User: The target is glutathione peroxidase: MPIKILFNHFSFCYFVINKGSAIGTINWIIMKYLFIAMLSLFGFTKTKAQAKSIHSFKVEALDGSTIDFSKFKGKKILVVNTASECGFTPQYADLEKLYETYKDKLVVVGFPANNFGGQEPGSNHEISTFCQRNYGVQFPMAAKISVKGDNIAPIYKFLTDKKENGVKNTKILWNFTKILLDEQGHVVDSFISTTNPMSESITKYLK

The starting minibinder, 74 residues long, is: DKYFFDDAFVESSDILIDKLGIKDEKEKEELRTITLEKTPEVKENVSDEQVKDPKVRNEVKKEIRKKTLEELKQ

Predicted structure:
Amino acid sequence: MPIKILFNHFSFCYFVINKGSAIGTINWIIMKYLFIAMLSLFGFTKTKAQAKSIHSFKVEALDGSTIDFSKFKGKKILVVNTASECGFTPQYADLEKLYETYKDKLVVVGFPANNFGGQEPGSNHEISTFCQRNYGVQFPMAAKISVKGDNIAPIYKFLTDKKENGVKNTKILWNFTKILLDEQGHVVDSFISTTNPMSESITKYLK
Amino acid sequence: DKYFFDDAFVESSDILIDKLGIKDEKEKEELRTITLEKTPEVKENVSDEQVKDPKVRNEVKKEIRKKTLEELKQ
Repeated sequence: MPIKILFNHFSFCYFVINKGSAIGTINWIIMKYLFIAMLSLFGFTKTKAQAKSIHSFKVEALDGSTIDFSKFKGKKILVVNTASECGFTPQYADLEKLYETYKDKLVVVGFPANNFGGQEPGSNHEISTFCQRNYGVQFPMAAKISVKGDNIAPIYKFLTDKKENGVKNTKILWNFTKILLDEQGHVVDSFISTTNPMSESITKYLK
Repeated sequence: DKYFFDDAFVESSDILIDKLGIKDEKEKEELRTITLEKTPEVKENVSDEQVKDPKVRNEVKKEIRKKTLEELKQ
């Protein structure tokens, strides 16, 4: 039952019932109080249900297929902006280990981005070959996007802007910034480049 | 050369953590965050050709640490 319909119904009935009598004044107060109590009972926990979720996003994968985030409902998601030519690139090994260790609870999704130091210059094909040959990456990898600035991809606008995600603002400061989402696809936490994927700061969410 | 700024960030934050005697892991992460914010600002002022010079590389690292300390002073 939509809350709007219930709210409008009470407002309308309240107006009609209370016109023209002293008893109507008392009823108006009682109905107002009951309406407020009913809103509390139906909870304005629906405000939480209206929070934006990563599950509404679909992005292109490195291989040209689609990554549909609605398929990850019920698992935590770790989103990481990546680069092939970065001092932190060896973190691919730890991201893979994290993914394999917690596969029942977690999906890792990598987003190649050339926003920092020019450290992801290659084509999507070259990036795909690099990830497979050097690190045997098995977690989903998106096609290269922009993670900041005027050309920021819509999914990263969601991830980084509290107005979009309802939780927090996050700056993507460098390659291998991690953003964690819960099983309902809401932003939970973020981790800077130097936070190892297997660190307790991250794994505490997966125990 | 490609990794200079990655290494400069890590070195600069480690030097400051040690010199300032920071022991708390949350405070270390706060310092590393500030250093990461300042590293791109310093990078924008030098070219890839300039950072081939060891003297320029040293000045870049010093500038990253200087900007980080300035931010900590508020």

Where do they meet?

Expert: Mostly at the target's loops. The binder's opening loop and first helix face target Glu85 through Phe88, Gln119, Trp174 and Thr194. Its second helix runs along target Leu173, Trp174 and Ile192. All structures and binding outcomes here are computed, not measured.

User: What does p.Tyr3Leu/p.Phe5Tyr/p.Glu37Arg do to the binder? Tyr3 rests against target Glu85, Cys86 and Gly87, Phe5 has no lasting partner, and Glu37 meets target Leu173.

Expert: Predicted binding is reduced. The variant cannot be placed reliably on the target, and no single replacement can be blamed.

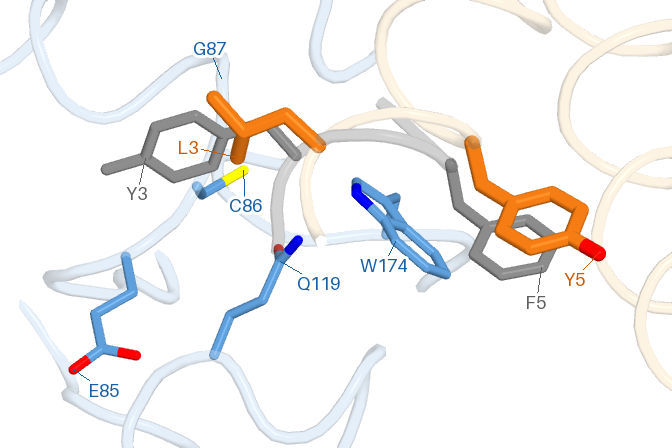
Binder p.Tyr3Leu/p.Phe5Tyr with target Glu85, Cys86 and Gly87; old side chains are gray, new ones orange and target residues blue. Only one of the repeated predictions is pictured each time, with dashes for its possible hydrogen bonds; the text goes by what most predictions agree on, which may be fewer bonds.

User: And p.Asp6Glu? In the first helix, Asp6 touches target Cys86 and Gly87 and hydrogen-bonds to Gln119, Trp174 and the Gly87 backbone.

Expert: It is predicted to stabilize the complex and is carried forward. Glu6 gives up the backbone bond, keeps the other contacts, and adds packing against target Phe88 and Trp174. Its extra methylene probably reaches those rings while the carboxylate still accepts hydrogen bonds.

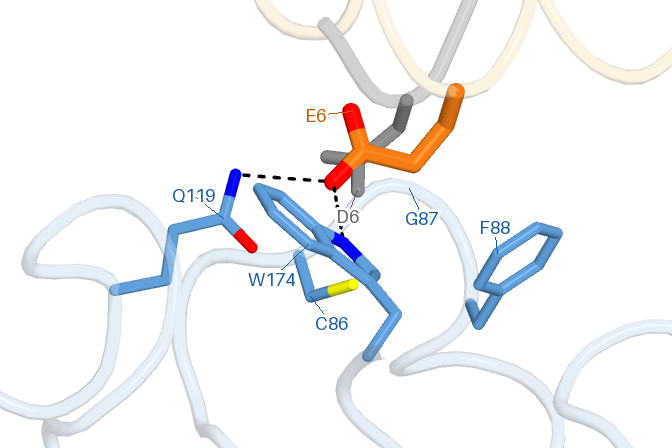
Binder p.Asp6Glu with target Phe88, Gln119 and Trp174.

User: With Glu6 in place, what about p.Tyr3Lys, at the loop residue covering target Glu85 through Gly87?

Expert: Predicted binding is greatly reduced, and no dependable arrangement emerges. A flexible, charged chain may be a poor substitute for a flat ring against this loop, even with target Glu85 nearby.

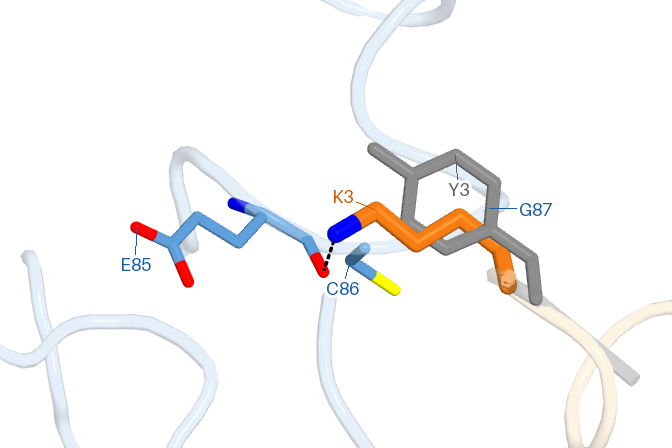
Binder p.Tyr3Lys with target Glu85, Cys86 and Gly87.

User: How does p.Phe9Asn/p.Val10Ile/p.Arg32Glu fare? Phe9 and Val10 lie against target Phe88, Phe9 also meets target Thr194, and Arg32 grazes target Ile192 and Thr194.

Expert: The combination is predicted to be very harmful, leaving the binder's position uncertain. Losing aromatic packing at position 9 is a plausible cause, but is not isolated.

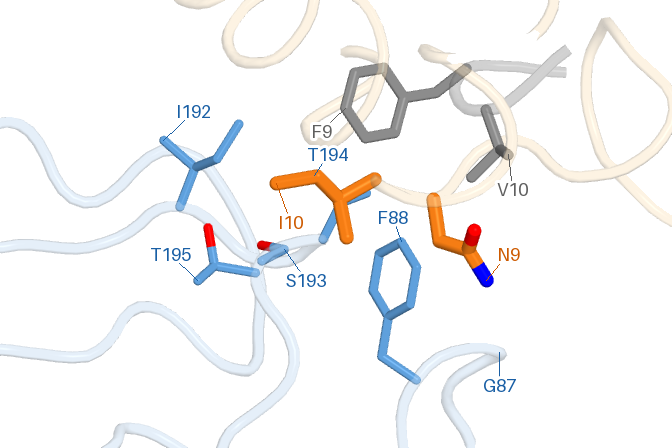
Binder p.Phe9Asn/p.Val10Ile, overlaid on the earlier design's pose, with target Phe88 and Thr194.

User: What about p.Glu29Lys? Glu29, in the second helix, touches target Ile192 and hydrogen-bonds to Thr195.

Expert: It is predicted to destabilize the complex severely. The new contacts are unresolved, but lysine reverses the charge and cannot accept a side-chain hydrogen bond, and either could matter.

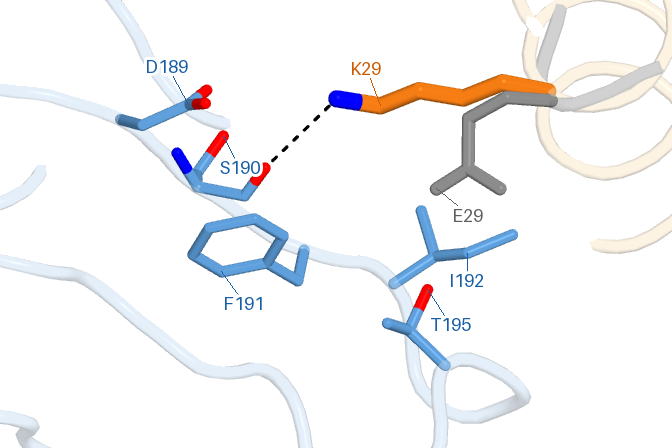
Binder p.Glu29Lys with target Ile192 and Thr195.

User: And p.Glu6Leu/p.Phe9Trp/p.Arg32Val? Glu6 bonds to target Gln119 and Trp174, Phe9 meets target Phe88 and Thr194, and Arg32 skims target Ile192 and Thr194.

Expert: Predicted binding is sharply reduced, with no clear docking position. Lost hydrogen bonds or crowding by the larger ring might contribute.

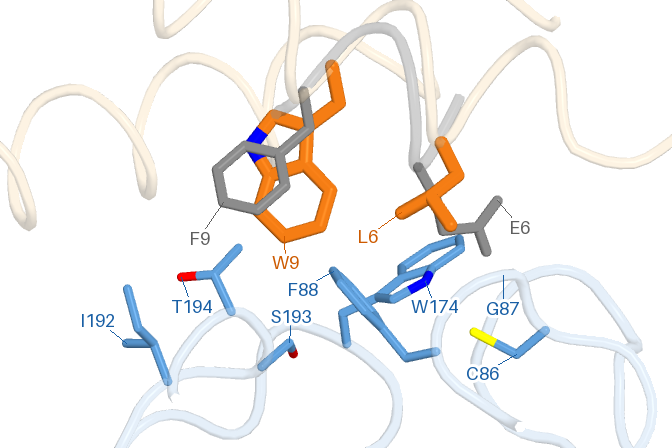
Binder p.Glu6Leu/p.Phe9Trp with target Phe88, Trp174 and Thr194.

User: What does p.Glu6Leu do alone, replacing that partner of target Gln119 and Trp174?

Expert: It too is predicted to be very harmful, and suffices to unsettle the modelled complex. Leucine cannot form the hydrogen bonds that aspartate and glutamate share, suggesting that packing alone is insufficient here.

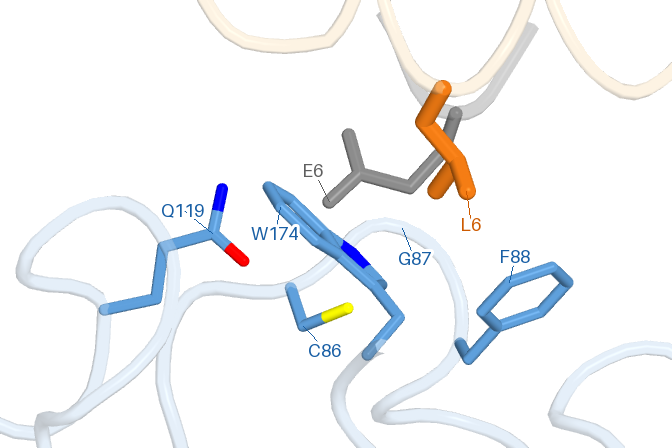
Binder p.Glu6Leu with target Gln119 and Trp174.

User: How about p.Tyr3Arg, where the ring lies over target Glu85 through Gly87?

Expert: Predicted binding is much reduced, and the placement is unreliable. Together with the lysine result, this suggests that a possible salt bridge does not compensate for losing tyrosine.

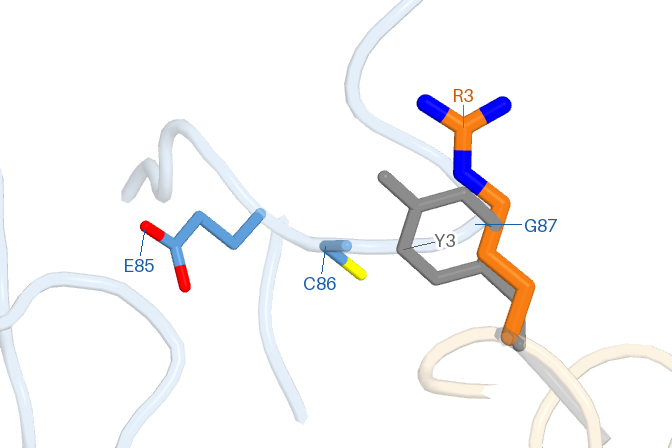
Binder p.Tyr3Arg with target Glu85, Cys86 and Gly87.

User: And p.Val10Asn, at the first helix's contact with target Phe88?

Expert: This is predicted to destabilize the complex strongly. No trustworthy contacts can be read, but burying a polar amide against a phenyl ring would probably cost it its bonds to water.

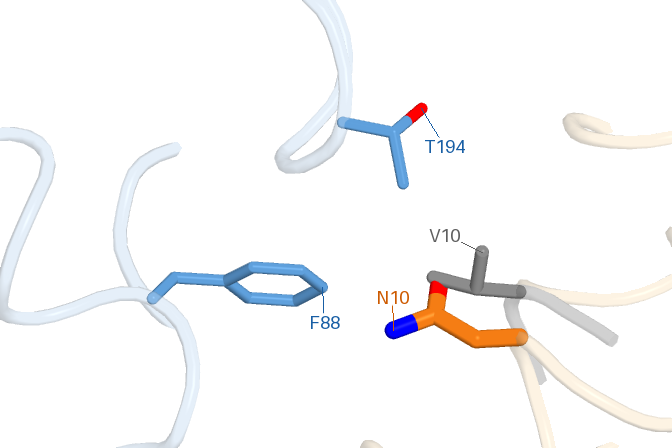
Binder p.Val10Asn with target Phe88 and Thr194.

User: What happens with p.Glu29Ser/p.Arg32Tyr/p.Thr33Ile? Glu29 engages target Ile192 and Thr195, Arg32 brushes target Ile192 and Thr194, and Thr33 just reaches target Leu173 and Ile192.

Expert: Predicted binding is heavily reduced, with no well-defined complex. Serine may be too short to reach glutamate's partners, though the other replacements could be responsible.

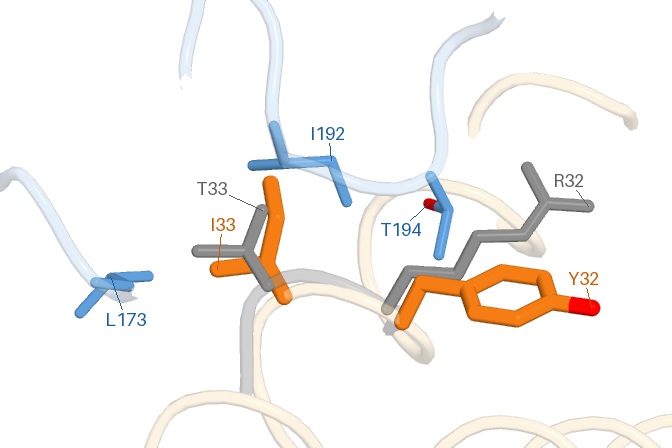
Binder p.Arg32Tyr/p.Thr33Ile with target Leu173, Ile192 and Thr194.

User: What about p.Pro40Leu? Pro40, in the second helix, sits against target Trp174.

Expert: Predicted binding is greatly improved, so Leu40 joins Glu6 in the best design so far. Leu40 contacts both target Leu173 and Trp174, and binder Glu29 gains a hydrogen bond to the target's Ile192 backbone. Binder Glu6 and Leu36 lose their packing with target Gly87 and Trp174, respectively. Leucine probably covers this hydrophobic patch better, and removing proline may also steady the helix.

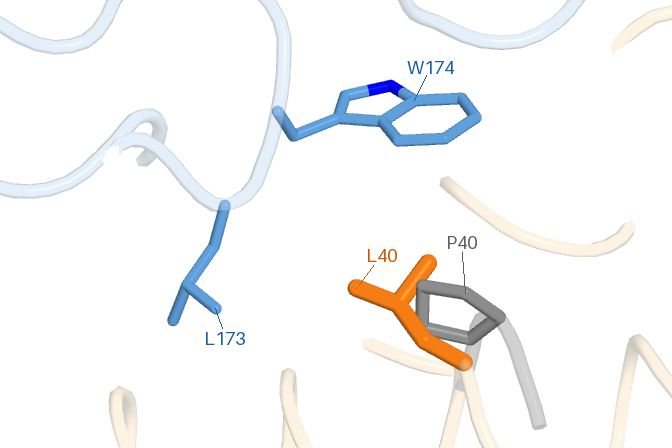
Binder p.Pro40Leu with target Leu173 and Trp174.

User: From there, what does p.Phe9Asp/p.Arg32Trp/p.Glu37Met do? Phe9 meets target Phe88 and Thr194, Arg32 leans on target Ile192, and Glu37 touches target Leu173 and forms a salt bridge with Lys171.

Expert: It is predicted to be highly harmful, and the binder finds no convincing fit. Placing a charge beside target Phe88 and removing the salt bridge are both candidate causes.

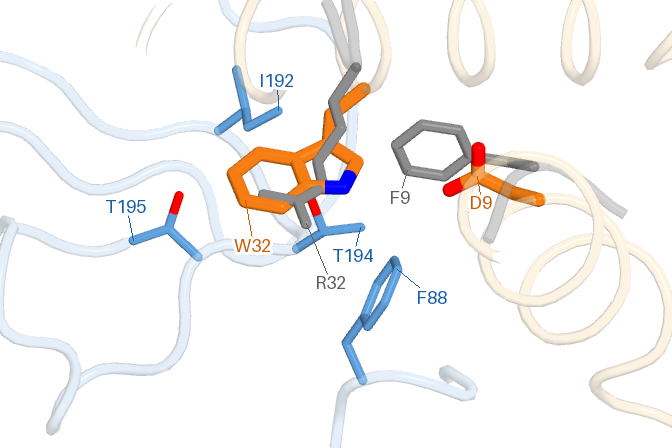
Binder p.Phe9Asp/p.Arg32Trp with target Phe88, Ile192 and Thr194.

User: And p.Glu25Asp, where the second helix lightly touches target Ser201?

Expert: Predicted binding is essentially unchanged, and the replacement is not kept. Asp25 makes the same faint contact, so side-chain length seems to matter little in this setting.

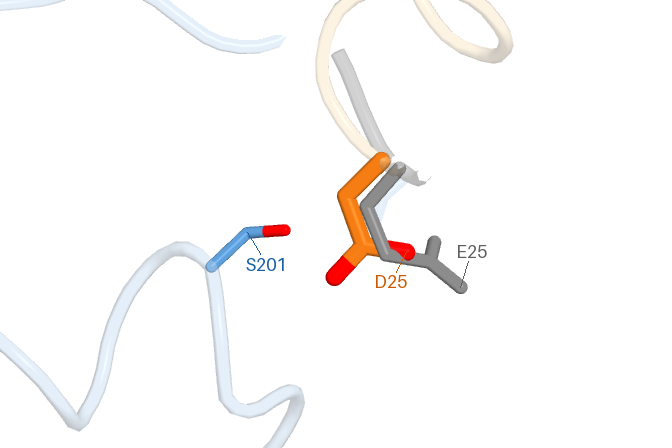
Binder p.Glu25Asp with target Ser201.

User: How does p.Thr33Lys/p.Leu36Glu/p.Leu40Val fare? Thr33 grazes target Leu173 and Ile192, both leucines contact target Leu173, and Leu40 also meets target Trp174.

Expert: It is predicted to destabilize the complex. Lys33 reaches target Ile192 and Glu36 hydrogen-bonds to target Ser193, but Val40 loses target Trp174, which binder Lys43 now touches. Binder Glu29 and Arg32 also lose their contacts with target Ile192. The gains apparently fail to offset the lost packing, though the replacements' separate effects are unknown.

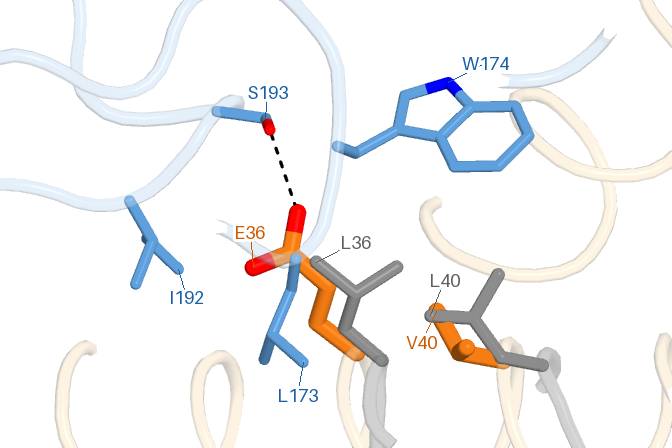
Binder p.Leu36Glu/p.Leu40Val with target Leu173, Trp174 and Ser193.

User: What about p.Glu25Asp/p.Glu29Gln/p.Arg32Glu? Glu25 skims target Ser201, Glu29 bonds to target Thr195 and the Ile192 backbone, and both Glu29 and Arg32 rest against target Ile192.

Expert: The set is predicted to be helpful, and all three enter the best design so far. Asp25 hydrogen-bonds to target Ser201 and Glu32 to target Thr194. Gln29 bonds to the target's Ser190 backbone and lies against its Phe191 and Ile192, while binder Leu36 regains target Ile192. Glutamine can donate as well as accept hydrogen bonds, which may suit this strand, but this variant alone cannot assign credit.

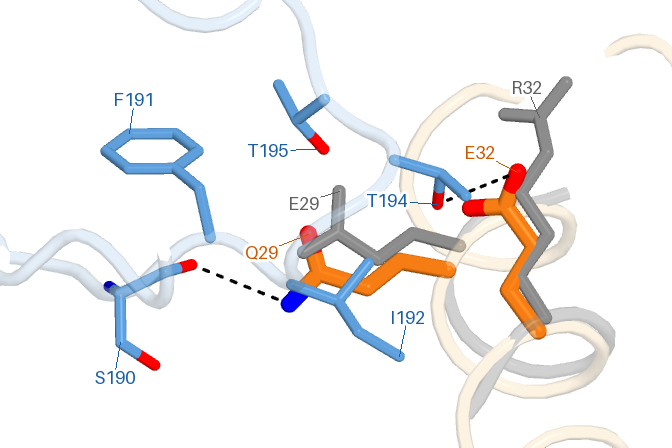
Binder p.Glu29Gln/p.Arg32Glu with target Ser190, Phe191, Ile192 and Thr194.

User: And p.Gln29Glu, changing only that partner of target Ser190, Phe191 and Ile192?

Expert: Predicted binding is reduced, so Gln29 stays. Glu29 touches target Ile192 and bonds to its backbone, but loses target Ser190 and Phe191, and binder Leu36 slips off target Ile192. This isolates a contribution from Gln29 in this background, perhaps through its amide or by avoiding repulsion from binder Asp25 and Glu32.

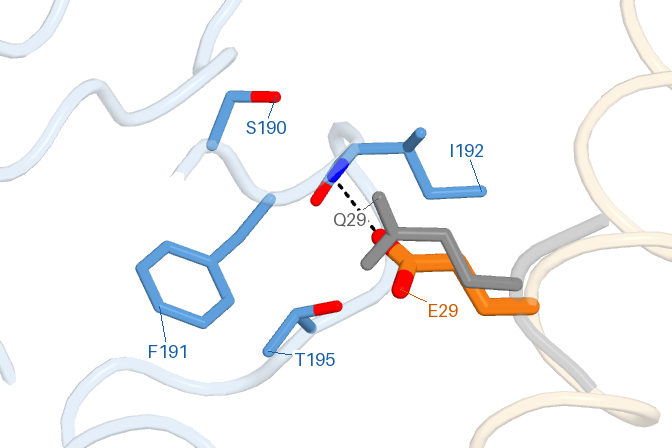
Binder p.Gln29Glu with target Ser190, Phe191 and Ile192.

User: Which design is best overall?

Expert: The one carrying p.Asp6Glu/p.Glu25Asp/p.Glu29Gln/p.Arg32Glu/p.Pro40Leu. Its predicted binding is greatly improved over the start, and its interface is modelled with confidence.

Its sequence is: DKYFFEDAFVESSDILIDKLGIKDDKEKQELETITLEKTLEVKENVSDEQVKDPKVRNEVKKEIRKKTLEELKQ

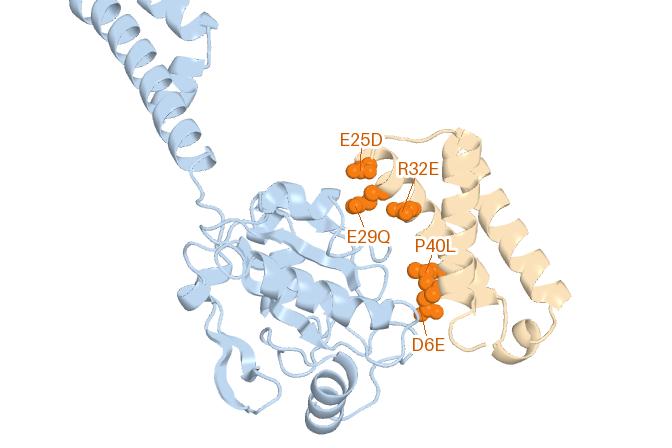
The final complex, with the target pale blue, the binder pale orange and side chains that differ from the start as orange spheres.

User: What does this target want from a binder?

Expert: Around target Glu85 through Phe88, the predictions favor tyrosine at binder position 3, a nonpolar residue such as valine at 10, and glutamate at 6, hydrogen-bonded to target Gln119 and Trp174. Binder Phe9 looks worth keeping, although it changes only in combinations.

On the second helix, they favor leucine at 40 against target Leu173 and Trp174, and glutamine at 29 along target Ser190 through Ile192, with Asp25 and Glu32 beside it. Binder Leu36 adds hydrophobic packing and Glu37 pairs with target Lys171, but neither role is tested alone.

The predictions argue against lysine or arginine at 3, leucine at 6, asparagine at 10, lysine at 29 and proline at 40.